A surface built largely of β-strands poses a mixed chemical problem. Its nonpolar side chains can be buried, but they lie among charged groups and backbone amides that need new partners once water is displaced. Here a nanobody was fitted to such a surface on a DUF6941 family protein from Lactiplantibacillus.

Target sequence: MTEESISAQIVFSENIDRVNNQNGLGSTVRLVNPTLTLGMPIVPTALSFSATVLTDGLSFDTDHHIKFTITDENNNVLSKVEGDIKSFAEPTKGGFNFNLDFRNVVFQQAGEYNGIFSLDGQNIQSQKFRTFATSVAPTDGMN

Starting nanobody: QVQLQESGGGLVQAGGSLRLSCAASGNTFSINLMGWYRQAPGKEREFVAAIDDFGKTYYADSVKGRFTISRDNAKNTVYLQMNSLKPEDTAVYYCASLFGDYWGQGTQVTVSS

Predicted structure:
């Protein structure tokens, strides 16, 4: 059994909705306005958004530590979610998805940022995204 | 902050059924993998079942085919339907968020022969 073939994709969205299926079997997760860009109505500002991490090749026969960080280009951490996953005694590798909500993350300036998914101390995937000023608020009011 | 509260435990004869509930309070939508563990006296806590946001389920071999995990996201509640109960299923059952340190206080299940 090889454990080196873990793959991941990261999708940012403005929001996620979780709804129960009408037949009572499971639920549906909907990504609202997937995007690689977030608008800043003023600079600096706090933004709220969601990250979905899609994985394949993860086994649960041992404990894992996961981490997802939001960083700027200098690797300063703006926000972080991390935790342990307890083993399931499940030897079969498979897909597993993480839906993460980030609330009121402060962005000091418009620019490029990264979302970084880490498993067991190793970065598995990174996704660049950008923020931009929308020209909505008076700039003098930022005092 | 997430708080988890189990209910539905009790005494049941072998072959019987129980349904456990785990009500979550606080911000439970950031918890992507919910599960049930159990601990019998003198044994380590062991995995029973888990369910993710997309409804995919995972079971320990000892309960597969007899136990069913489900969730109701509108009620922030996870359920464990336990059928065909055996004396070896006797344990304290804990609800957990598998992304960290969130655990319930446990509910006792006792299966008599």
């Amino acid at each position: 059994m090889t454990e080196e073939s873990i793959s991941a994709q990261i999708v940012f969205s403005e929001n996620i909705d979780r709804v129960n299926n009408q037949n009572g079997l499971g639920s549906t997760v909907r990504l609202v306005n997937p995007t690689l860009t977030l608008g800043m109505p003023i600079v600096p500002t706090a933004l709220s958004f969601s990250a979905t991490v899609l994985t394949d090749g993860l086994s649960f026969d041992t404990d894992h530590h996961i981490k997802f960080t939001i960083t700027d280009e200098n690797n300063n951490v703006l926000s972080k979610v991390e935790g342990d996953i307890k083993s399931f005694a499940e030897p079969t590798k498979g897909g597993f998805n993480f839906n993460l909500d980030f609330r009121n993350v402060v962005f000091q300036q418009a620019g490029e940022y990264n979302g970084i998914f880490s498993l067991d101390g190793q970065n598995i995937q990174s996704q660049k995204f950008r923020t931009f000023a929308t020209s909505v608020a008076p700039t003098d009011g930022m005092n | 902050q997430v708080q988890l509260q189990e209910s539905g435990g009790g005494l049941v004869q072998a072959g019987g059924s129980l349904r456990l509930s785990c009500a979550a309070s606080g911000n439970t939508f950031s918890i992507n993998l919910m599960g049930w563990y159990r601990q019998a006296p003198g044994k380590e806590r062991e995995f029973v079942a888990a369910i993710d946001d997309f409804g995919k389920t995972y079971y320990a071999d000892s309960v597969k085919g007899r136990f069913t995990i489900s969730r109701d996201n509108a009620k922030n509640t996870v359920y464990l339907q336990m059928n065909s109960l055996k004396p070896e299923d006797t344990a304290v059952y804990y609800c957990a968020s598998l992304f960290g340190d969130y655990w319930g206080q446990g509910t006792q299940v006792t299966v008599s022969s």

All structures were modelled, and every effect on binding came from a calculated assessment of the interface rather than from experiment. Residues are numbered sequentially along each chain, not by an antibody convention.

At the start, the nanobody's CDR2 loop lay against target Arg18, Val29 and the strand around Phe96. CDR1 touched the same strand, while CDR3 met target Ile66, Ile85, Lys86 and Phe98. Each variant was made from, and compared with, the best design up to that point, called the parent sequence.

## Variant 1: D53R

D53R was predicted to be severely damaging. In CDR2, Asp53 had formed a salt bridge with target Arg18 and hydrogen bonds to target Ser27 and Asn99. The variant could not be placed reliably on the target. Reversing the charge presumably turned attraction to Arg18 into repulsion.

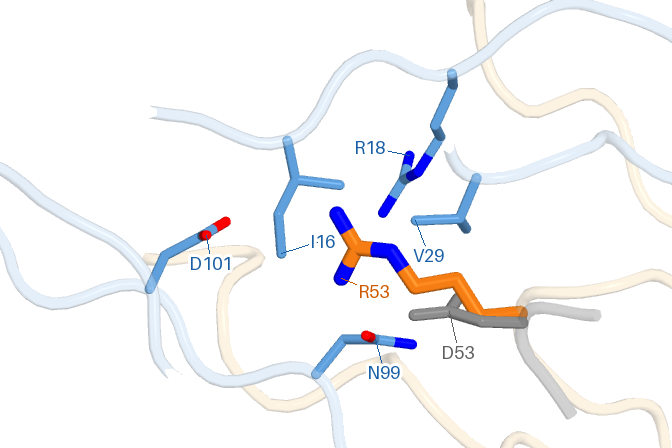
D53R near target Arg18, Val29 and Asn99, with the old side chain gray, the new one orange and target residues blue. Here and below, any dashes link polar atoms that lie close in one sampled model; a bond that most other predictions lack is treated as absent in the text.

## Variant 2: D52I and Y59L

With D52I and Y59L in CDR2, predicted binding was essentially unchanged, and the parent sequence stayed. Ile52 rested against target Phe96 as aspartate had, suggesting that this contact needed no charge. Tyr59 had only grazed target Glu90, and leucine found no lasting partner.

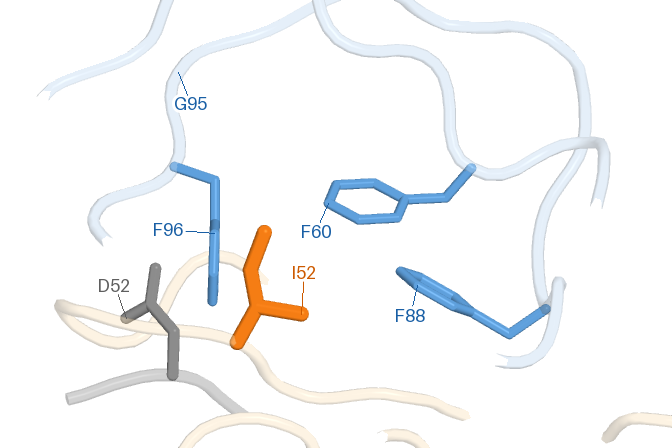
D52I beside target Phe88, Gly95 and Phe96.

## Variant 3: D52Y and D53T

The pair D52Y and D53T scored far below the parent sequence and gave no dependable model of the complex. Threonine removed the charge that had paired with target Arg18, while tyrosine may have been too bulky beside target Phe96. Either could have been responsible.

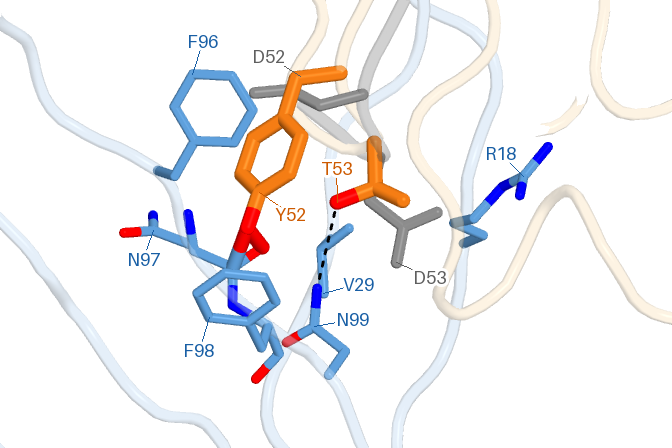
D52Y and D53T near target Arg18, Phe96 and Asn99.

## Variant 4: K56P

K56P was predicted to be tolerated, but offered no advantage and was not kept. Lys56 in CDR2 had hydrogen-bonded to the backbone of target Gly95, whereas proline merely brushed target Asn97. A new bond from binder Asp52 to the Asn97 backbone may have compensated.

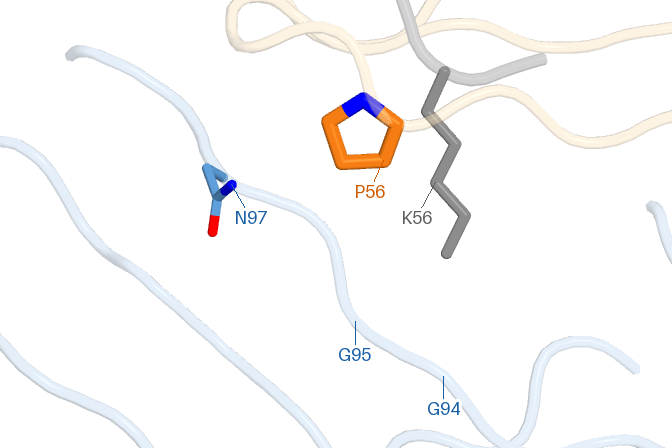
K56P beside target Gly94, Gly95 and Asn97.

## Variant 5: A50E and D52Q

Together, A50E and D52Q were expected to hurt binding badly. These CDR2 positions had faced aromatic rings, Ala50 just reaching target Phe88 and Asp52 lying on target Phe96. No convincing binding arrangement emerged. Longer polar side chains, one of them charged, may have been hard to bury there.

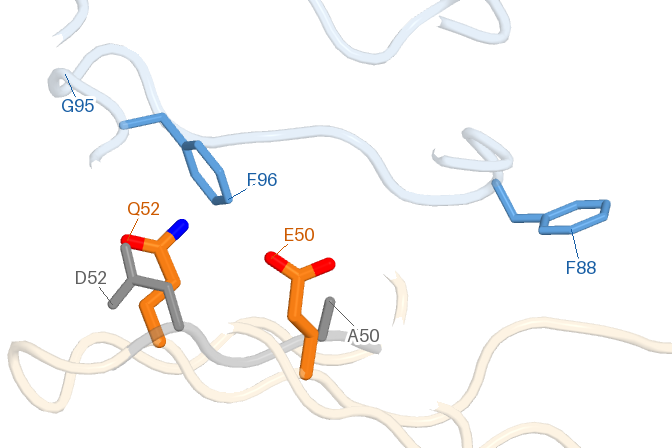
A50E and D52Q near target Phe88 and Phe96.

## Variant 6: D53S, F54G and G100D

Combining D53S, F54G and G100D gave a poorer predicted binder. Ser53 hydrogen-bonded to target Asn97 and Asn99 but could not replace the salt bridge. Glycine gave up the packing of binder Phe54 against target Val29, Asn97 and Asn99. In CDR3, Asp100 gained a main-chain hydrogen bond with target Asp84, which apparently did not offset the CDR2 losses.

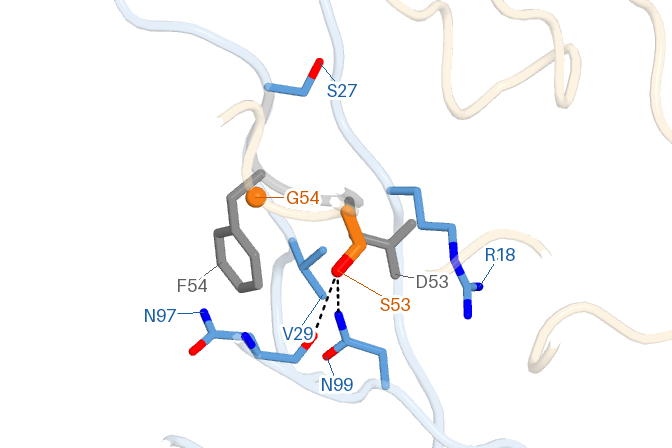
D53S and F54G near target Arg18, Val29, Asn97 and Asn99.

## Variant 7: L33R

L33R scored below the parent sequence. Leu33 in CDR1 had packed against target Phe96, and with arginine the nanobody's placement became uncertain. A long, charged side chain was probably ill suited to this nonpolar contact.

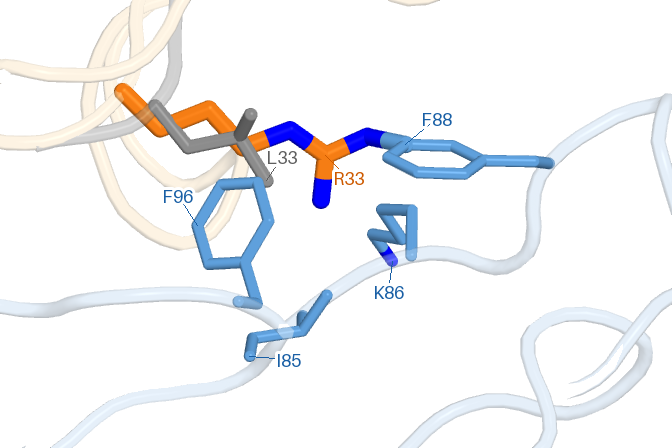
L33R near target Ile85, Phe88 and Phe96.

## Variant 8: L98Y

L98Y was predicted to be advantageous and became the parent sequence. In CDR3, Leu98 had leaned on target Lys86. Tyrosine kept that contact, reached target Phe88, and formed a main-chain hydrogen bond with Lys86. Framework Asn73 also gained bonds to the backbone of target Val19 and Thr28, so the benefit may have reflected a wider adjustment in fit.

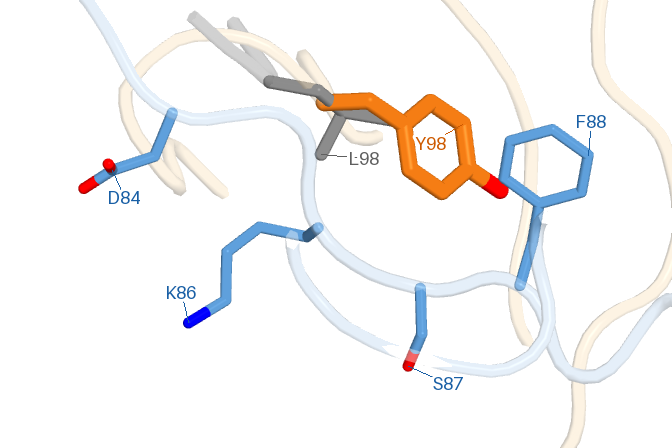
L98Y beside target Lys86, Ser87 and Phe88.

## Variant 9: F29N and F54Y

F29N with F54Y yielded a better predicted binder, and both were carried forward. In the current parent sequence, Phe29 of CDR1 had lain against target Ile66, Leu100 and the stretch from Val81 to Gly83. Asn29 instead touched target Asp101 and hydrogen-bonded through its backbone to target Arg18, while binder Ser30 bonded to the Asp101 backbone.

Tyr54 retained packing on target Val29 and Asn97, lost it on target Leu31 and Thr52, and hydrogen-bonded to target Asn99. Polar contacts seemed to have replaced nonpolar ones profitably, although neither mutation could be credited alone.

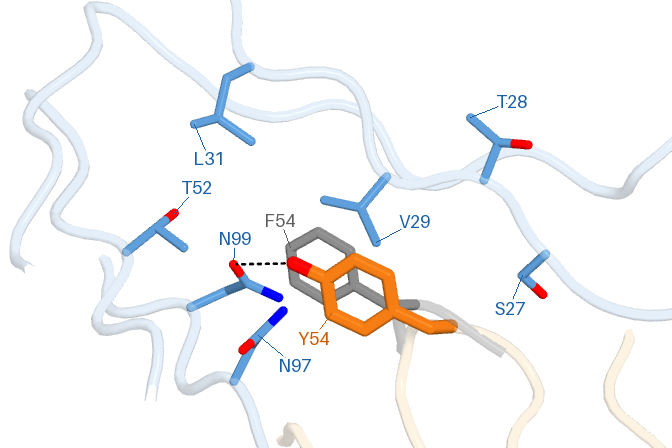
F54Y among target Val29, Thr52, Asn97 and Asn99.

## Variant 10: Y98L

The reversion Y98L scored above the parent sequence and was adopted. Tyr98 had covered target Ile85, Lys86 and Phe88, whereas leucine touched only Phe88. Elsewhere, binder Tyr58 regained packing on target Phe60. The local contacts did not explain the improvement, but the preference at position 98 appeared to depend on the surrounding sequence, which now included Asn29 and Tyr54.

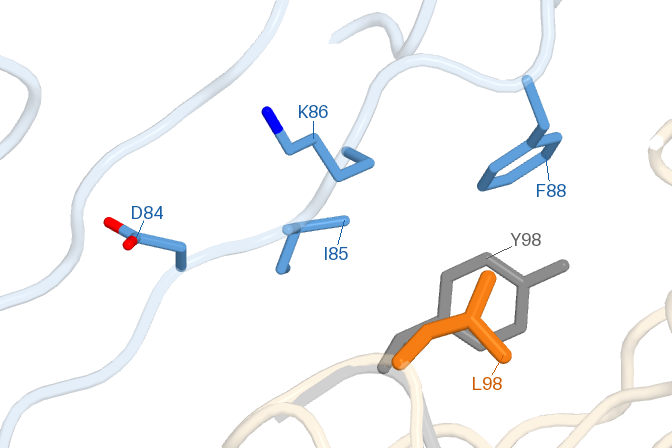
Y98L beside target Ile85, Lys86 and Phe88.

## Variant 11: L33I and G55T

L33I and G55T were jointly expected to hurt binding. Ile33 met target Phe88 and Phe96 just as leucine had, and Thr55 in CDR2 added contact with target Gly26. However, binder Tyr58 lost target Phe60. Replacing a flexible glycine with a β-branched residue may have strained the loop, though the contacts gave no clear cause.

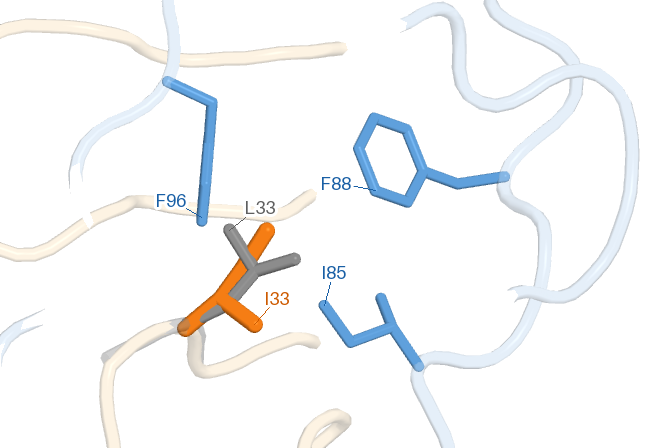
L33I near target Ile85, Phe88 and Phe96.

## Variant 12: M34E, Y54F and G100N

The combination of M34E, Y54F and G100N was expected to help, and it became the parent sequence. Gly100 had scarcely reached the target. Asn100 packed on target Gly83, hydrogen-bonded to the backbone of target Glu82 and Asp84, and paired main chain to main chain with Asp84. An amide, able both to donate and to accept hydrogen bonds, is a natural partner for exposed strand backbone.

Phe54 gave up the bond to target Asn99 but packed more broadly, against target Val29, Thr52, Leu54, Asn97 and Phe98. Binder Ile31 settled onto target Ile66 and Phe98, while binder Asn29 and Ser30 lost their hydrogen bonds to the target. Position 34 in CDR1 made no stable contact before or after. The individual contributions remained unresolved.

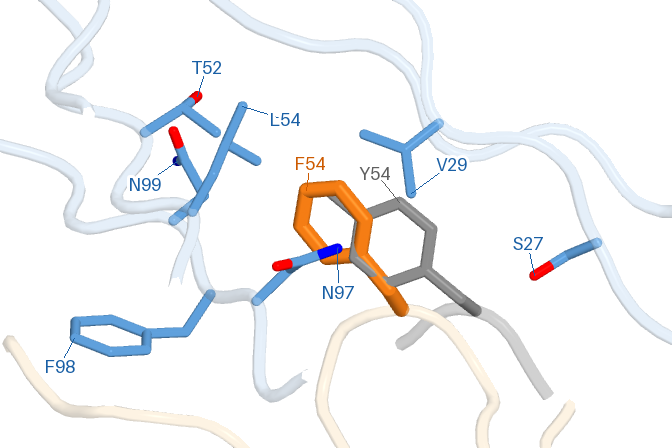
Y54F among target Val29, Thr52, Leu54, Asn97 and Phe98.

## Variant 13: N29Y, D52N and D53L

N29Y, D52N and D53L together were predicted to be damaging. Tyr29 remained peripheral, and Asn52 kept target Phe96 while bonding to the backbone of target Asn97. Leu53 could pack against target Arg18 but could not balance its charge. The nanobody shifted, bringing its own Arg71 near Arg18 and drawing its Ile31 off target Ile66 and Phe98. Loss of the salt bridge was again a plausible cause.

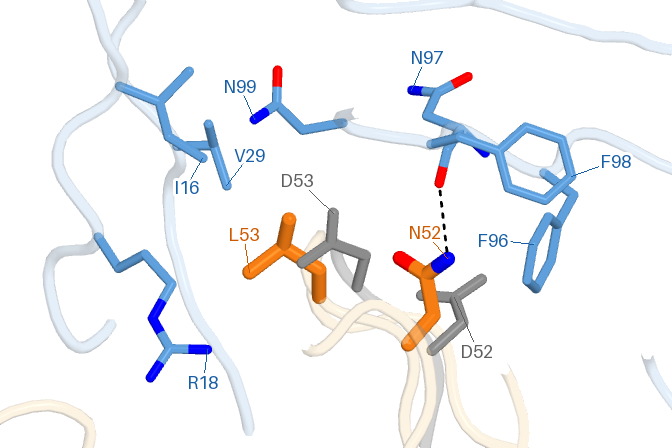
D52N and D53L near target Arg18, Val29, Phe96 and Asn97.

## Variant 14: N29K, S30G and L98Y

The variant carrying N29K, S30G and L98Y was a much poorer predicted binder. Positions 29 and 30 touched the target only lightly, before and after. Tyr98 reproduced the contacts with target Lys86 and Phe88 seen in variant 8, but binder Phe99 lost target Val81, and binder Asn100 lost target Glu82 and Gly83. Tyrosine may have competed with this newer CDR3 arrangement, although the CDR1 mutations could also have been at fault.

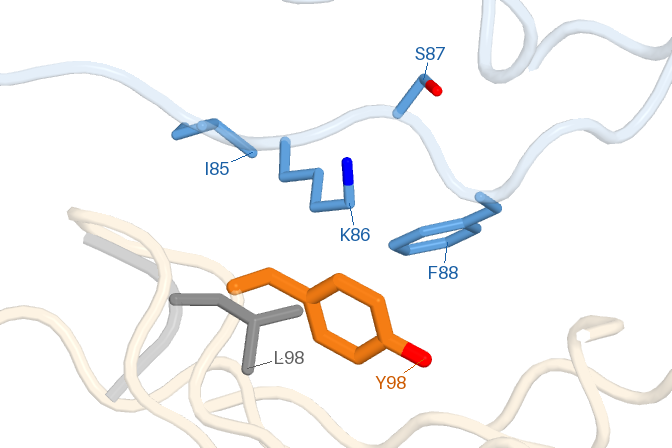
L98Y near target Ile85, Lys86 and Phe88.

## Variant 15: Y58E

Y58E scored far below the parent sequence. Tyr58 in CDR2 had spanned target Phe60, Phe88 and Glu90. Glutamate kept Phe88 and touched target Phe96, but lost the other two. Exchanging a ring for a carboxylate probably cost aromatic packing and placed a negative charge in an unfavorable, partly acidic setting.

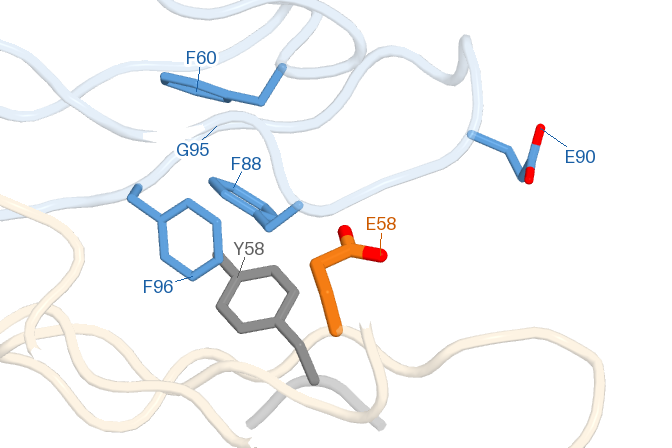
Y58E among target Phe60, Phe88, Glu90 and Phe96.

## Variant 16: F99I

F99I was expected to hurt binding severely, despite preserving hydrophobicity. Phe99 in CDR3 had stretched across target Val81, Glu82, Gly83 and Ile85, whereas isoleucine reached only Ile85. Binder Asn100 also lost its bond to target Glu82, and binder Asp101 its packing on target Lys86. The flat ring seemed both to cover the strand and to position the rest of the loop.

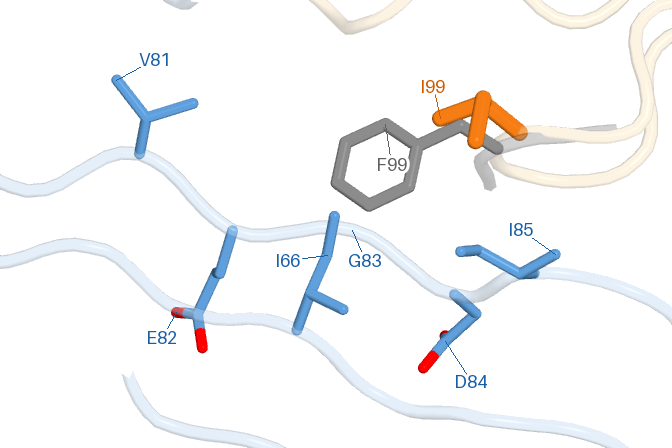
F99I near target Ile66, Val81, Gly83 and Ile85.

## Variant 17: L98H, N100Q and D101R

Changing CDR3 by L98H, N100Q and D101R was predicted to be highly damaging. His98 lost target Phe88. Gln100, one methylene longer than asparagine, lay on target Lys86 instead of bonding to the strand backbone. Arg101 removed the salt bridge that binder Asp101 had made with Lys86. The nanobody moved on the target, and the harm could not be assigned to any one mutation.

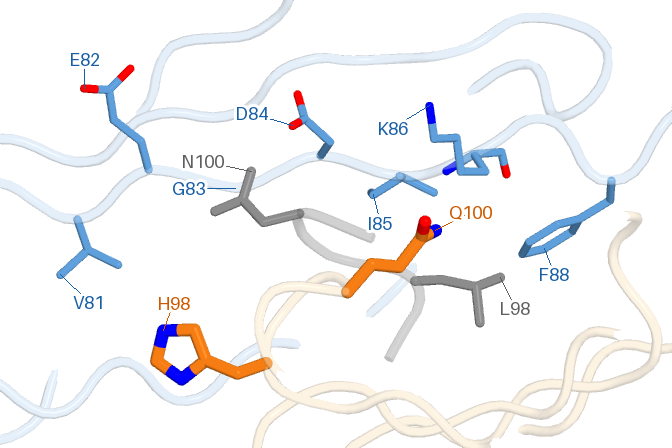
L98H and N100Q near target Glu82, Asp84, Lys86 and Phe88.

## The resulting design

Variant 12 was the best overall, with a confidently modelled interface and far better predicted binding than the starting nanobody. After the reversions at positions 54 and 98, it differed from the start only by F29N, M34E and G100N.

Final nanobody: QVQLQESGGGLVQAGGSLRLSCAASGNTNSINLEGWYRQAPGKEREFVAAIDDFGKTYYADSVKGRFTISRDNAKNTVYLQMNSLKPEDTAVYYCASLFNDYWGQGTQVTVSS

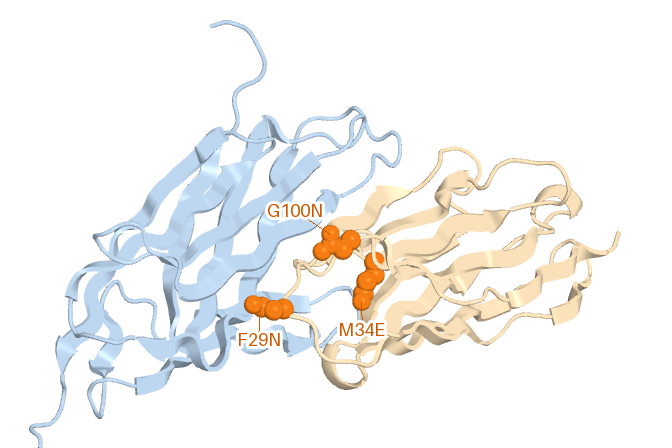
The whole final complex, with the target pale blue, the nanobody pale orange and side chains that differ from the start as orange spheres.

The predictions favored aromatic rings at binder position 58, against target Phe60 and Phe88, and at position 99, along the strand from target Val81 to Ile85. A ring also suited position 54, beside target Val29. Nonpolar Ile31, Leu33 and Phe47 of the binder covered target Ile66, Ile85, Phe88, Phe96 and Phe98. Binder position 98 accepted leucine or tyrosine depending on context, with leucine preferred in the later designs.

Around this packing, the models favored an acid at binder position 53 facing target Arg18, since every variant that replaced it scored lower. With less direct evidence, they also favored binder Asp101 opposite target Lys86, and binder Asn100 along the backbone of target Glu82 and Asp84. Binder positions 56 and 59 appeared permissive, and position 52 tolerated isoleucine. The changes to avoid, by these predictions, were positive charge facing Arg18 or Lys86, charged replacements at binder positions 33 and 58, and loss of the ring at position 99.